Interviewer: The target is a bacterial peptidylprolyl isomerase, and the binder is a 68-residue minibinder.

Target sequence: MLLQLPLIQLETSKGSLDLVLFEDELPNTTACLLNLVEQGFFNGTRFGGPSPDLRLNFGRDIQGMGAGFHIPLEFPRKLSYDAPGMLGLAGTGEDNGSEFFLSREALPHLDGLLPLVGRTVRGLAVLAQLESGDTLKSAMVLQKRGHAYDFYQEITKNTRVALSRT

Starting binder: SMPPYPLSEEDRRELRRAIQENYDELREALREDDEDFVRRLARQYGIDVDEEEKFQYIYQIAEDILLN

Predicted starting complex, target first:
Amino acid sequence: MLLQLPLIQLETSKGSLDLVLFEDELPNTTACLLNLVEQGFFNGTRFGGPSPDLRLNFGRDIQGMGAGFHIPLEFPRKLSYDAPGMLGLAGTGEDNGSEFFLSREALPHLDGLLPLVGRTVRGLAVLAQLESGDTLKSAMVLQKRGHAYDFYQEITKNTRVALSRT
Amino acid sequence: SMPPYPLSEEDRRELRRAIQENYDELREALREDDEDFVRRLARQYGIDVDEEEKFQYIYQIAEDILLN
């Protein structure tokens, strides 16, 4: 049976983006992102990062805090940052599970070094207009498969955030 | 942006390990522009960085990943 890939929508201050997620290649990172979207983690956050001409980061709060957990890095062989609109996991550190980025041009130097979890399928013009400091108003799941999306994670030592997540 | 240098699969794997295992020290070295530290670390992981073009490409990658 051919299964459709998960699709999420980011509603930004400049318009909407639709992203497809590569669940078959990155099942754990996909499940992590889908859970964060459904929990509303990204709602009201802002795009940022030090190189906004090359890529825009999201998934950290105004104080630079992530969601408080680490996920293992997944590196399928056939995916490349060969175009704008590629969705990657931005962090490799201890609290990496919520930080993602959208490429604004080809970034092949990142191949095999940051997990490539998806790509933009609608809204590249919106991405071209986004700037650091623009708002990610909300994220929502447009479609996903009919199975449970449990994922492996390691809670970080700064886990007082976990009490607020109950 | 710097032109691509075709890193081998082994180099990518070892660079990934170096970044993961030395996150804090490498991040500090990059903030201080300590090229000697980065060269030593790459060589410690078996990555040949005698060619300057290859080293500068690796340095840029590390910056893109760690100073983000």

Where do they meet?

Designer: The binder's first and third helices cover a target segment running from H109 to L114, with the target's F75, T92, G93 and R55 nearby. Every structure and every shift in binding here is computed, with no measurement to confirm it.

Interviewer: Would the binder mutation Y23R mature affinity?

Designer: No, predicted affinity stays flat. In the first helix, tyrosine rests against the target's T92 and G93, while arginine keeps only G93. That loss seems to cost little, and the starting design remains the incumbent, our best so far.

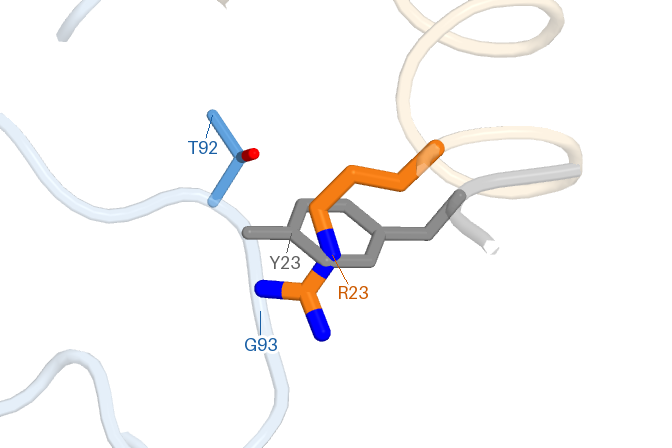
Y23R beside target T92 and G93, with the old side chain gray, the new one orange and target residues blue. The close-ups each come from a single predicted structure, whose polar contacts are dashed; the description keeps to bonds found in a majority of the models.

Interviewer: Does a design with P4R and I19R gain or lose affinity?

Designer: It gains a great deal in the prediction and becomes the incumbent. In the opening loop, R4 reaches the target's P108, where proline had no stable contact. In the first helix, I19 only grazed target T92, whereas R19 hydrogen-bonds to the target's L113 backbone. Binder Q20 loses target L73. Arginine's reach probably helps, but neither mutation can take the credit alone.

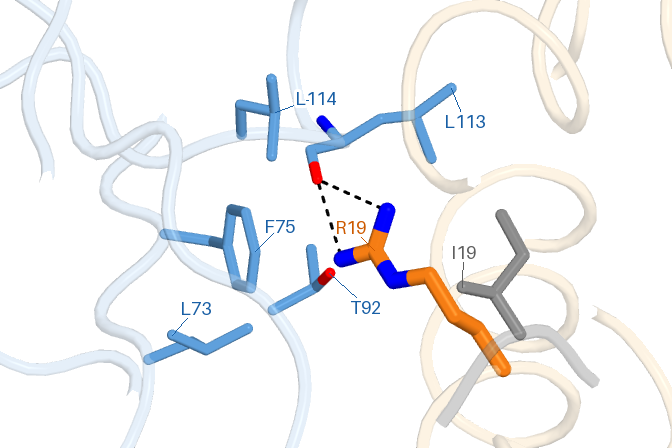
I19R with target L73, F75, T92, L113 and L114.

Interviewer: Does Y23H improve binding?

Designer: Yes, predicted binding improves, and H23 is carried forward. In the incumbent, tyrosine lies against target T92 and G93 and hydrogen-bonds to T92. Histidine keeps all that and adds a hydrogen bond to the G93 backbone. Its compact, polar ring appears to suit this loop.

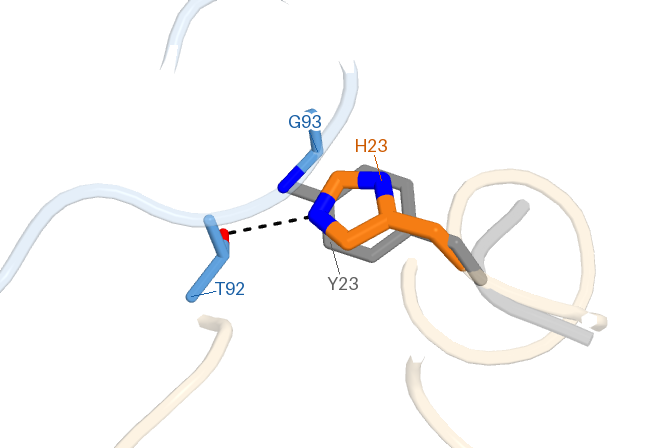
Y23H with target T92 and G93.

Interviewer: What's the verdict on R12I?

Designer: Favorable: modelled binding improves, making this the incumbent. Arginine, in the first helix, touched target L113 and hydrogen-bonded to the D111 backbone. Isoleucine gives up that bond and nestles against G112 and L113. Nonpolar contact seems worth more here than a hydrogen bond from a flexible side chain.

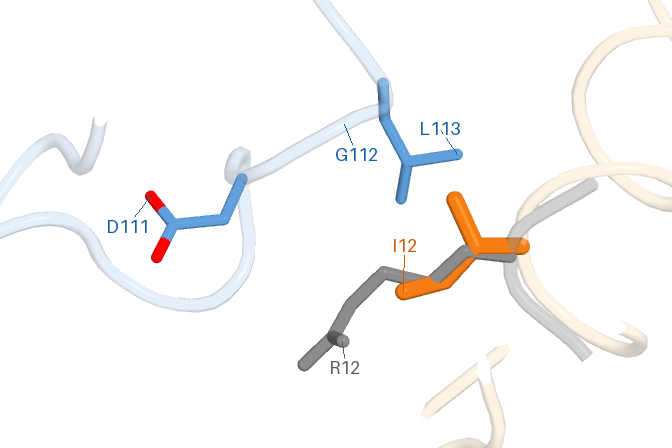
R12I with target D111, G112 and L113.

Interviewer: Is E35K an improvement over the incumbent?

Designer: No, it's predicted to be on par, so E35 stays. Neither side chain at this second-helix position holds a target contact, which may be why reversing the charge matters little. Elsewhere, binder N68 picks up target R55.

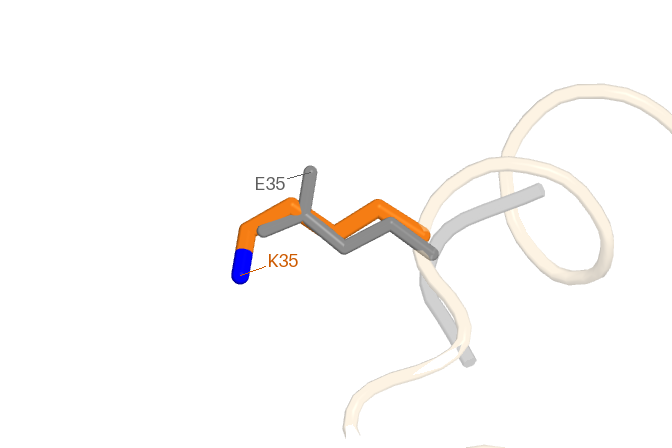
E35K, with no target residue near enough to draw.

Interviewer: If the incumbent acquires I61T, which way does binding move?

Designer: Sharply downward, most likely. From the third helix, I61 presses against the target's H109 and L113. With threonine, no reliable binding arrangement emerges. A hydroxyl is plausibly unwelcome against that largely nonpolar surface, and we keep I61.

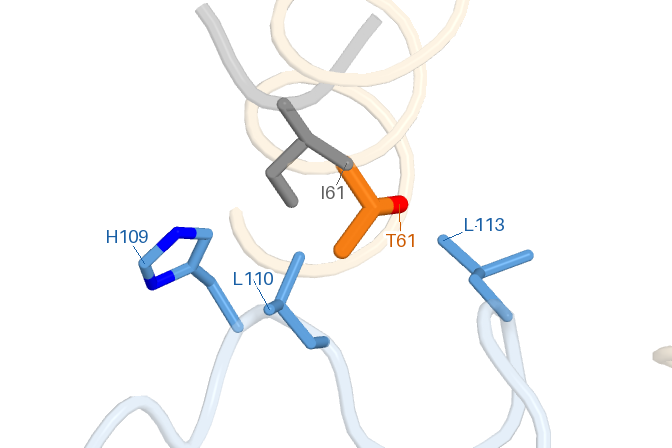
I61T with target H109, L110 and L113.

Interviewer: Would P6D together with I61T mature affinity?

Designer: No, the pair severely erodes predicted affinity and is dropped. Loop position 6 has no lasting target contact as proline or aspartate. T61 only skims target H109 and L113, and binder H23 loses its bond to the target's G93 backbone. Given its effect alone, threonine is the likely cause.

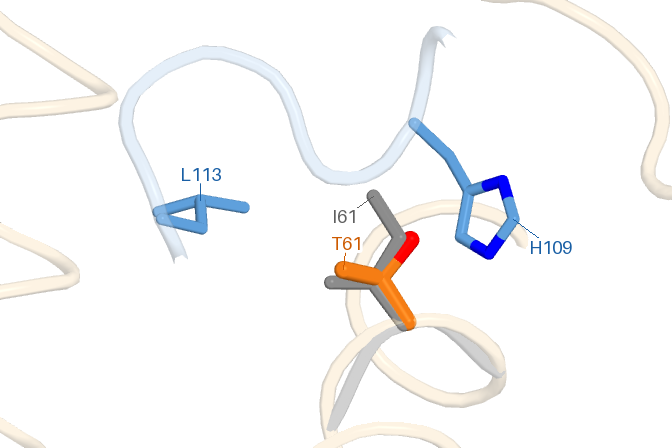
I61T with target H109 and L113.

Interviewer: Does S1A gain or lose affinity?

Designer: Neither; computed affinity is about the same, and S1 stays. Serine and alanine both just brush target E105 from the tip of the chain, so the hydroxyl seems dispensable.

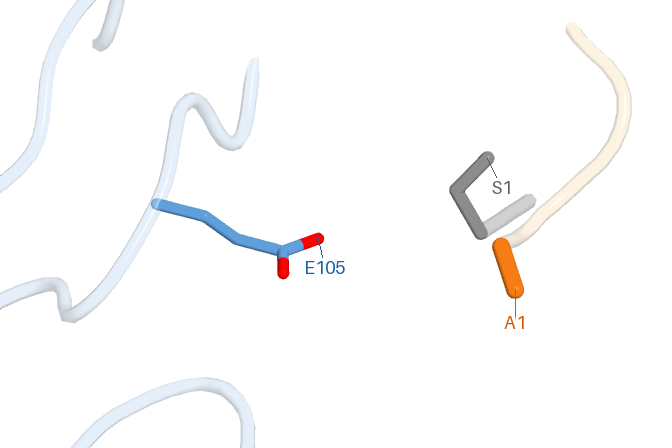
S1A with target E105.

Interviewer: Does F37Y improve binding?

Designer: No, predicted binding is much worse, so we keep F37. This second-helix phenylalanine leans on the target's R165, and the tyrosine design has no dependable placement. The added hydroxyl might crowd the interface or disturb the binder's own helices, but that's conjecture.

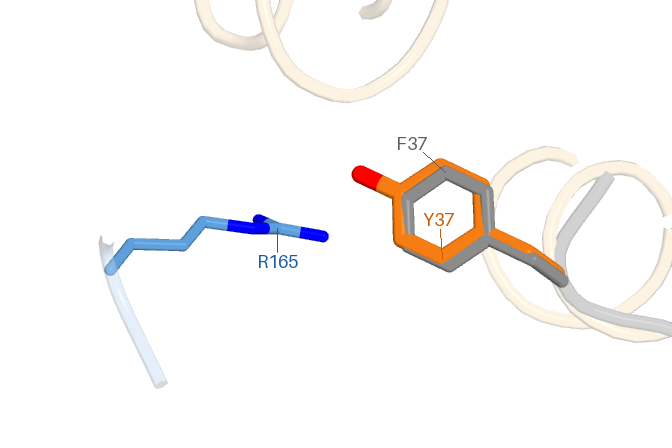
F37Y laid onto the earlier design's pose, with target R165.

Interviewer: What's the verdict on N22M?

Designer: Unfavorable, with far weaker binding expected. N22, in the first helix, has no persistent target contact, yet methionine leaves the complex without a trustworthy arrangement. The contacts don't explain this. N22 stays.

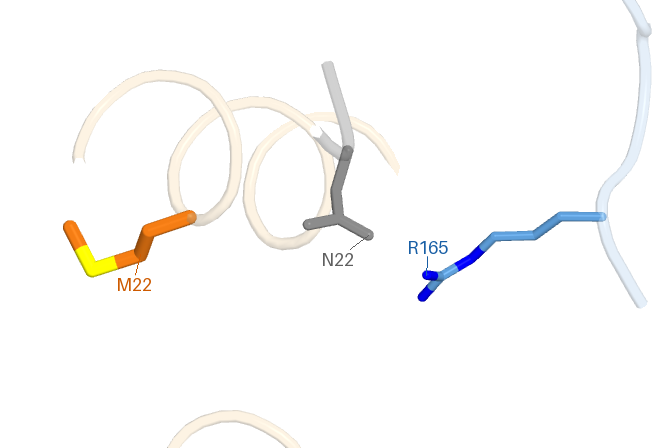
N22M laid onto the earlier design's pose, with target R165.

Interviewer: Is I61V an improvement over the incumbent?

Designer: No, it's on par in the prediction, and isn't adopted. Valine keeps target H109 but loses L113, while binder N68 gains target R55. Valine is about threonine's size, so the trouble with threonine is probably polarity rather than lost bulk.

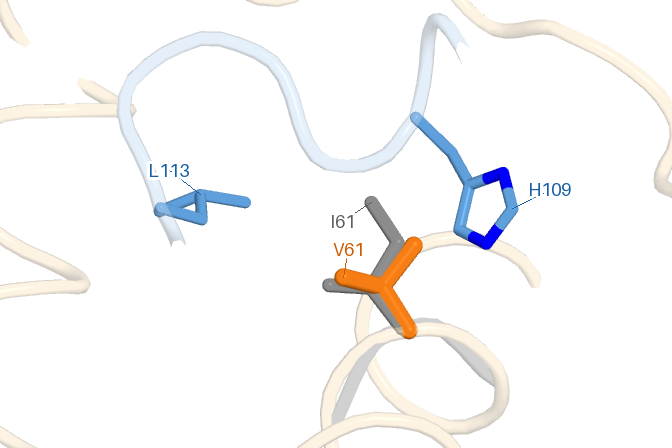
I61V with target H109 and L113.

Interviewer: Suppose the incumbent acquires M2I and I61T. Where does binding go?

Designer: Far downward, by the prediction, so the incumbent stands. The binder shifts on the target. M2, in the opening loop, lay against target H109, and I2 lets go. T61 keeps H109 but loses L113, and binder H23 loses its bond to the target's G93 backbone. Threonine could account for the drop, so this says little about M2I.

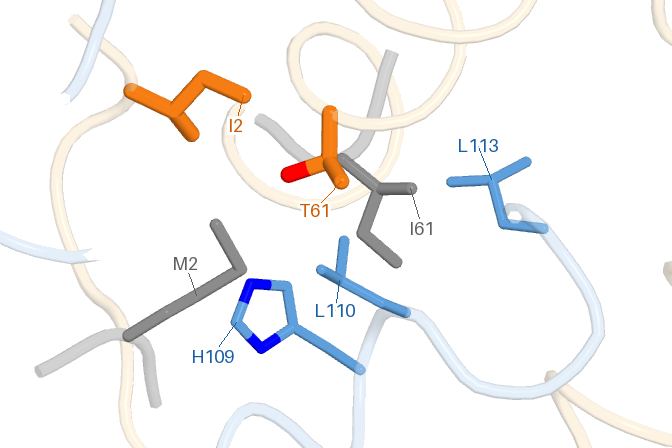
I61T and M2I with target H109, L110 and L113.

Interviewer: Would E9D mature affinity?

Designer: No, modelled affinity stays flat, and E9 remains. This first-helix glutamate only grazes the target's R77, and the shorter aspartate has no regular contact. That fringe encounter apparently contributes little.

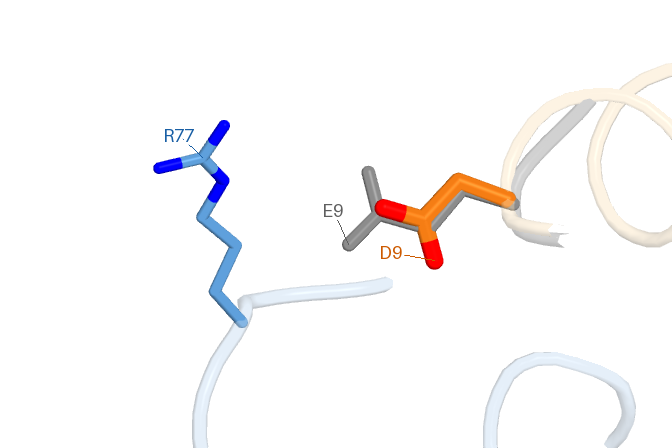
E9D with target R77.

Interviewer: Does I65M gain or lose affinity?

Designer: It loses heavily in the prediction, so I65 stays. Isoleucine, in the third helix, fits against the target's L110, L113 and L114. Methionine misses L110. Target T92 also gains contact with binder R19 and loses binder L66. Both side chains are hydrophobic, so this leucine cluster seems to prefer the compact, branched shape.

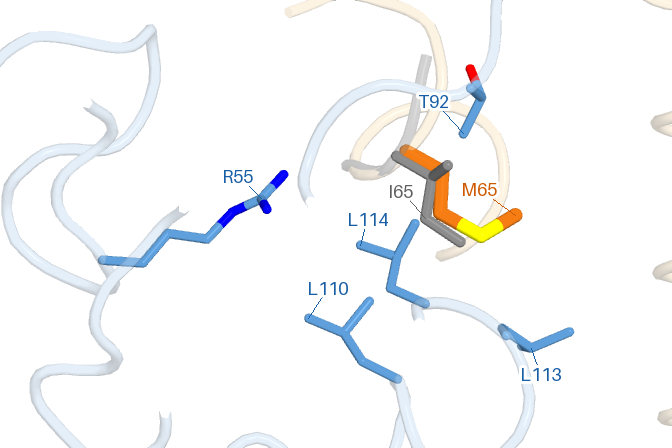
I65M with target R55, T92, L110, L113 and L114.

Interviewer: Does R16A improve binding?

Designer: No, computed binding is far worse, and we keep R16. From the first helix, arginine lies against the target's F75 and hydrogen-bonds to the G112 backbone. Alanine's methyl offers neither that reach nor a donor, which may be why no convincing complex emerges.

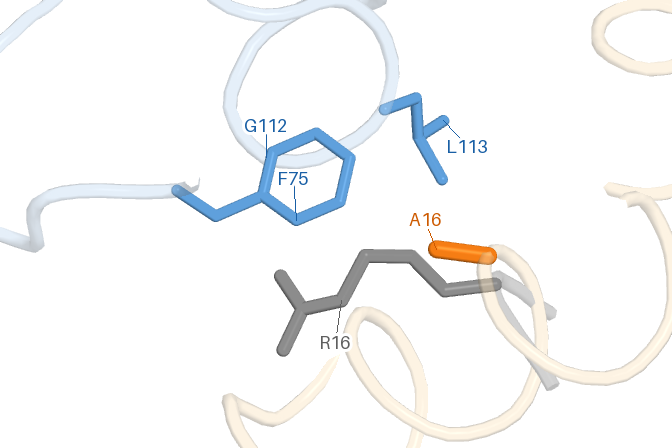
R16A with target F75, G112 and L113.

Interviewer: What's the verdict on N22F with R27K?

Designer: Unfavorable: predicted binding weakens greatly, and neither is kept. Neither original first-helix residue holds a target contact, and the new design's placement is uncertain, so contacts offer no explanation. As with N22M, position 22 becomes larger and hydrophobic, but R27K could also contribute.

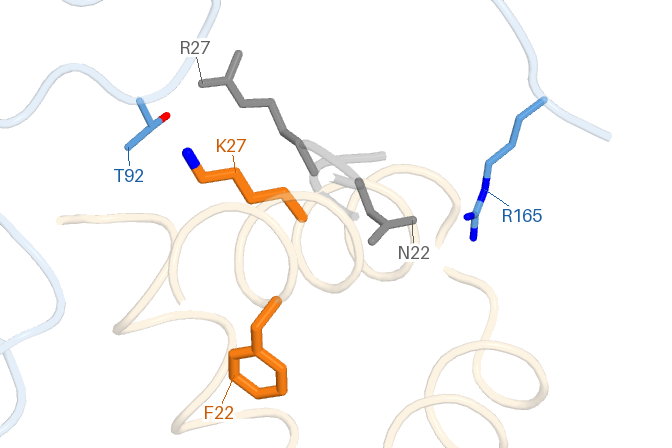
N22F and R27K laid onto the earlier design's pose, with target T92 and R165.

Interviewer: Is M2I with P6D an improvement over the incumbent?

Designer: No, it's expected to be on par, and the incumbent stands. I2 meets target H109 as methionine did, and position 6 still has no stable contact. That supports I61T as the cause of the drop when either was paired with it.

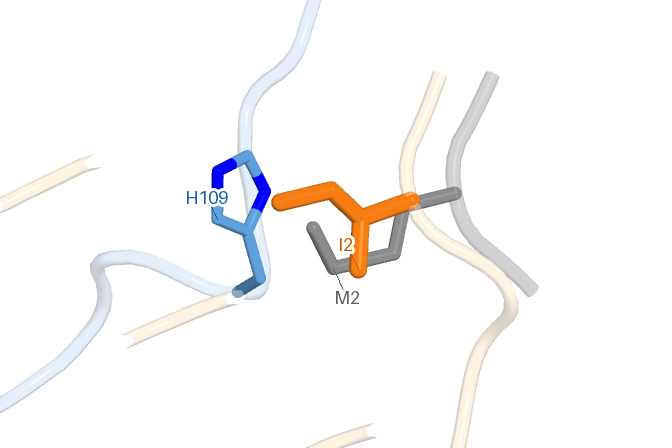
M2I with target H109.

Interviewer: Which design is best overall?

Designer: The one carrying P4R, R12I, I19R and Y23H. It's predicted to bind far better than the start, with a confidently modelled interface.

Final binder: SMPRYPLSEEDIRELRRARQENHDELREALREDDEDFVRRLARQYGIDVDEEEKFQYIYQIAEDILLN

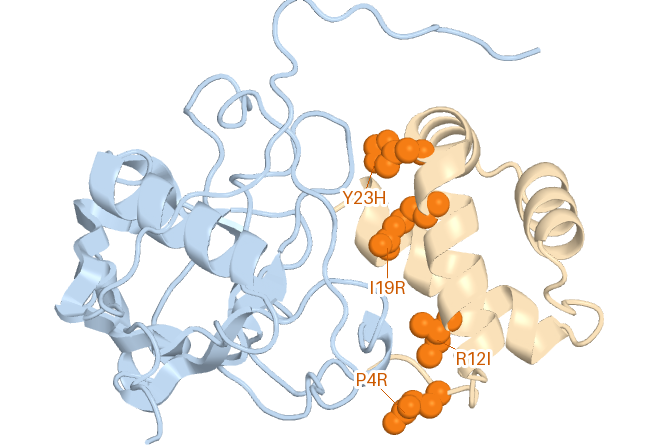
The final complex, with the target pale blue, the binder pale orange and side chains that differ from the start as orange spheres.

Interviewer: What does this target want from a binder?

Designer: The predictions favor branched, nonpolar side chains around the target's H109 to L114 segment: isoleucine at binder positions 12 and 65, and isoleucine or valine at 61. Around those, they favor side chains that hydrogen-bond to the target's backbone: R16 to G112, R19 to L113 and H23 to G93, though R19's benefit can't be separated from R4's. Binder D64 also bonds to target R55 and H109, but is never varied.

Binder positions 1, 2, 6, 9 and 35 tolerate the mutations tried. The predictions argue against threonine at 61, methionine at 65, alanine at 16, tyrosine in place of F37 and, for reasons that remain unclear, a large hydrophobic residue at 22.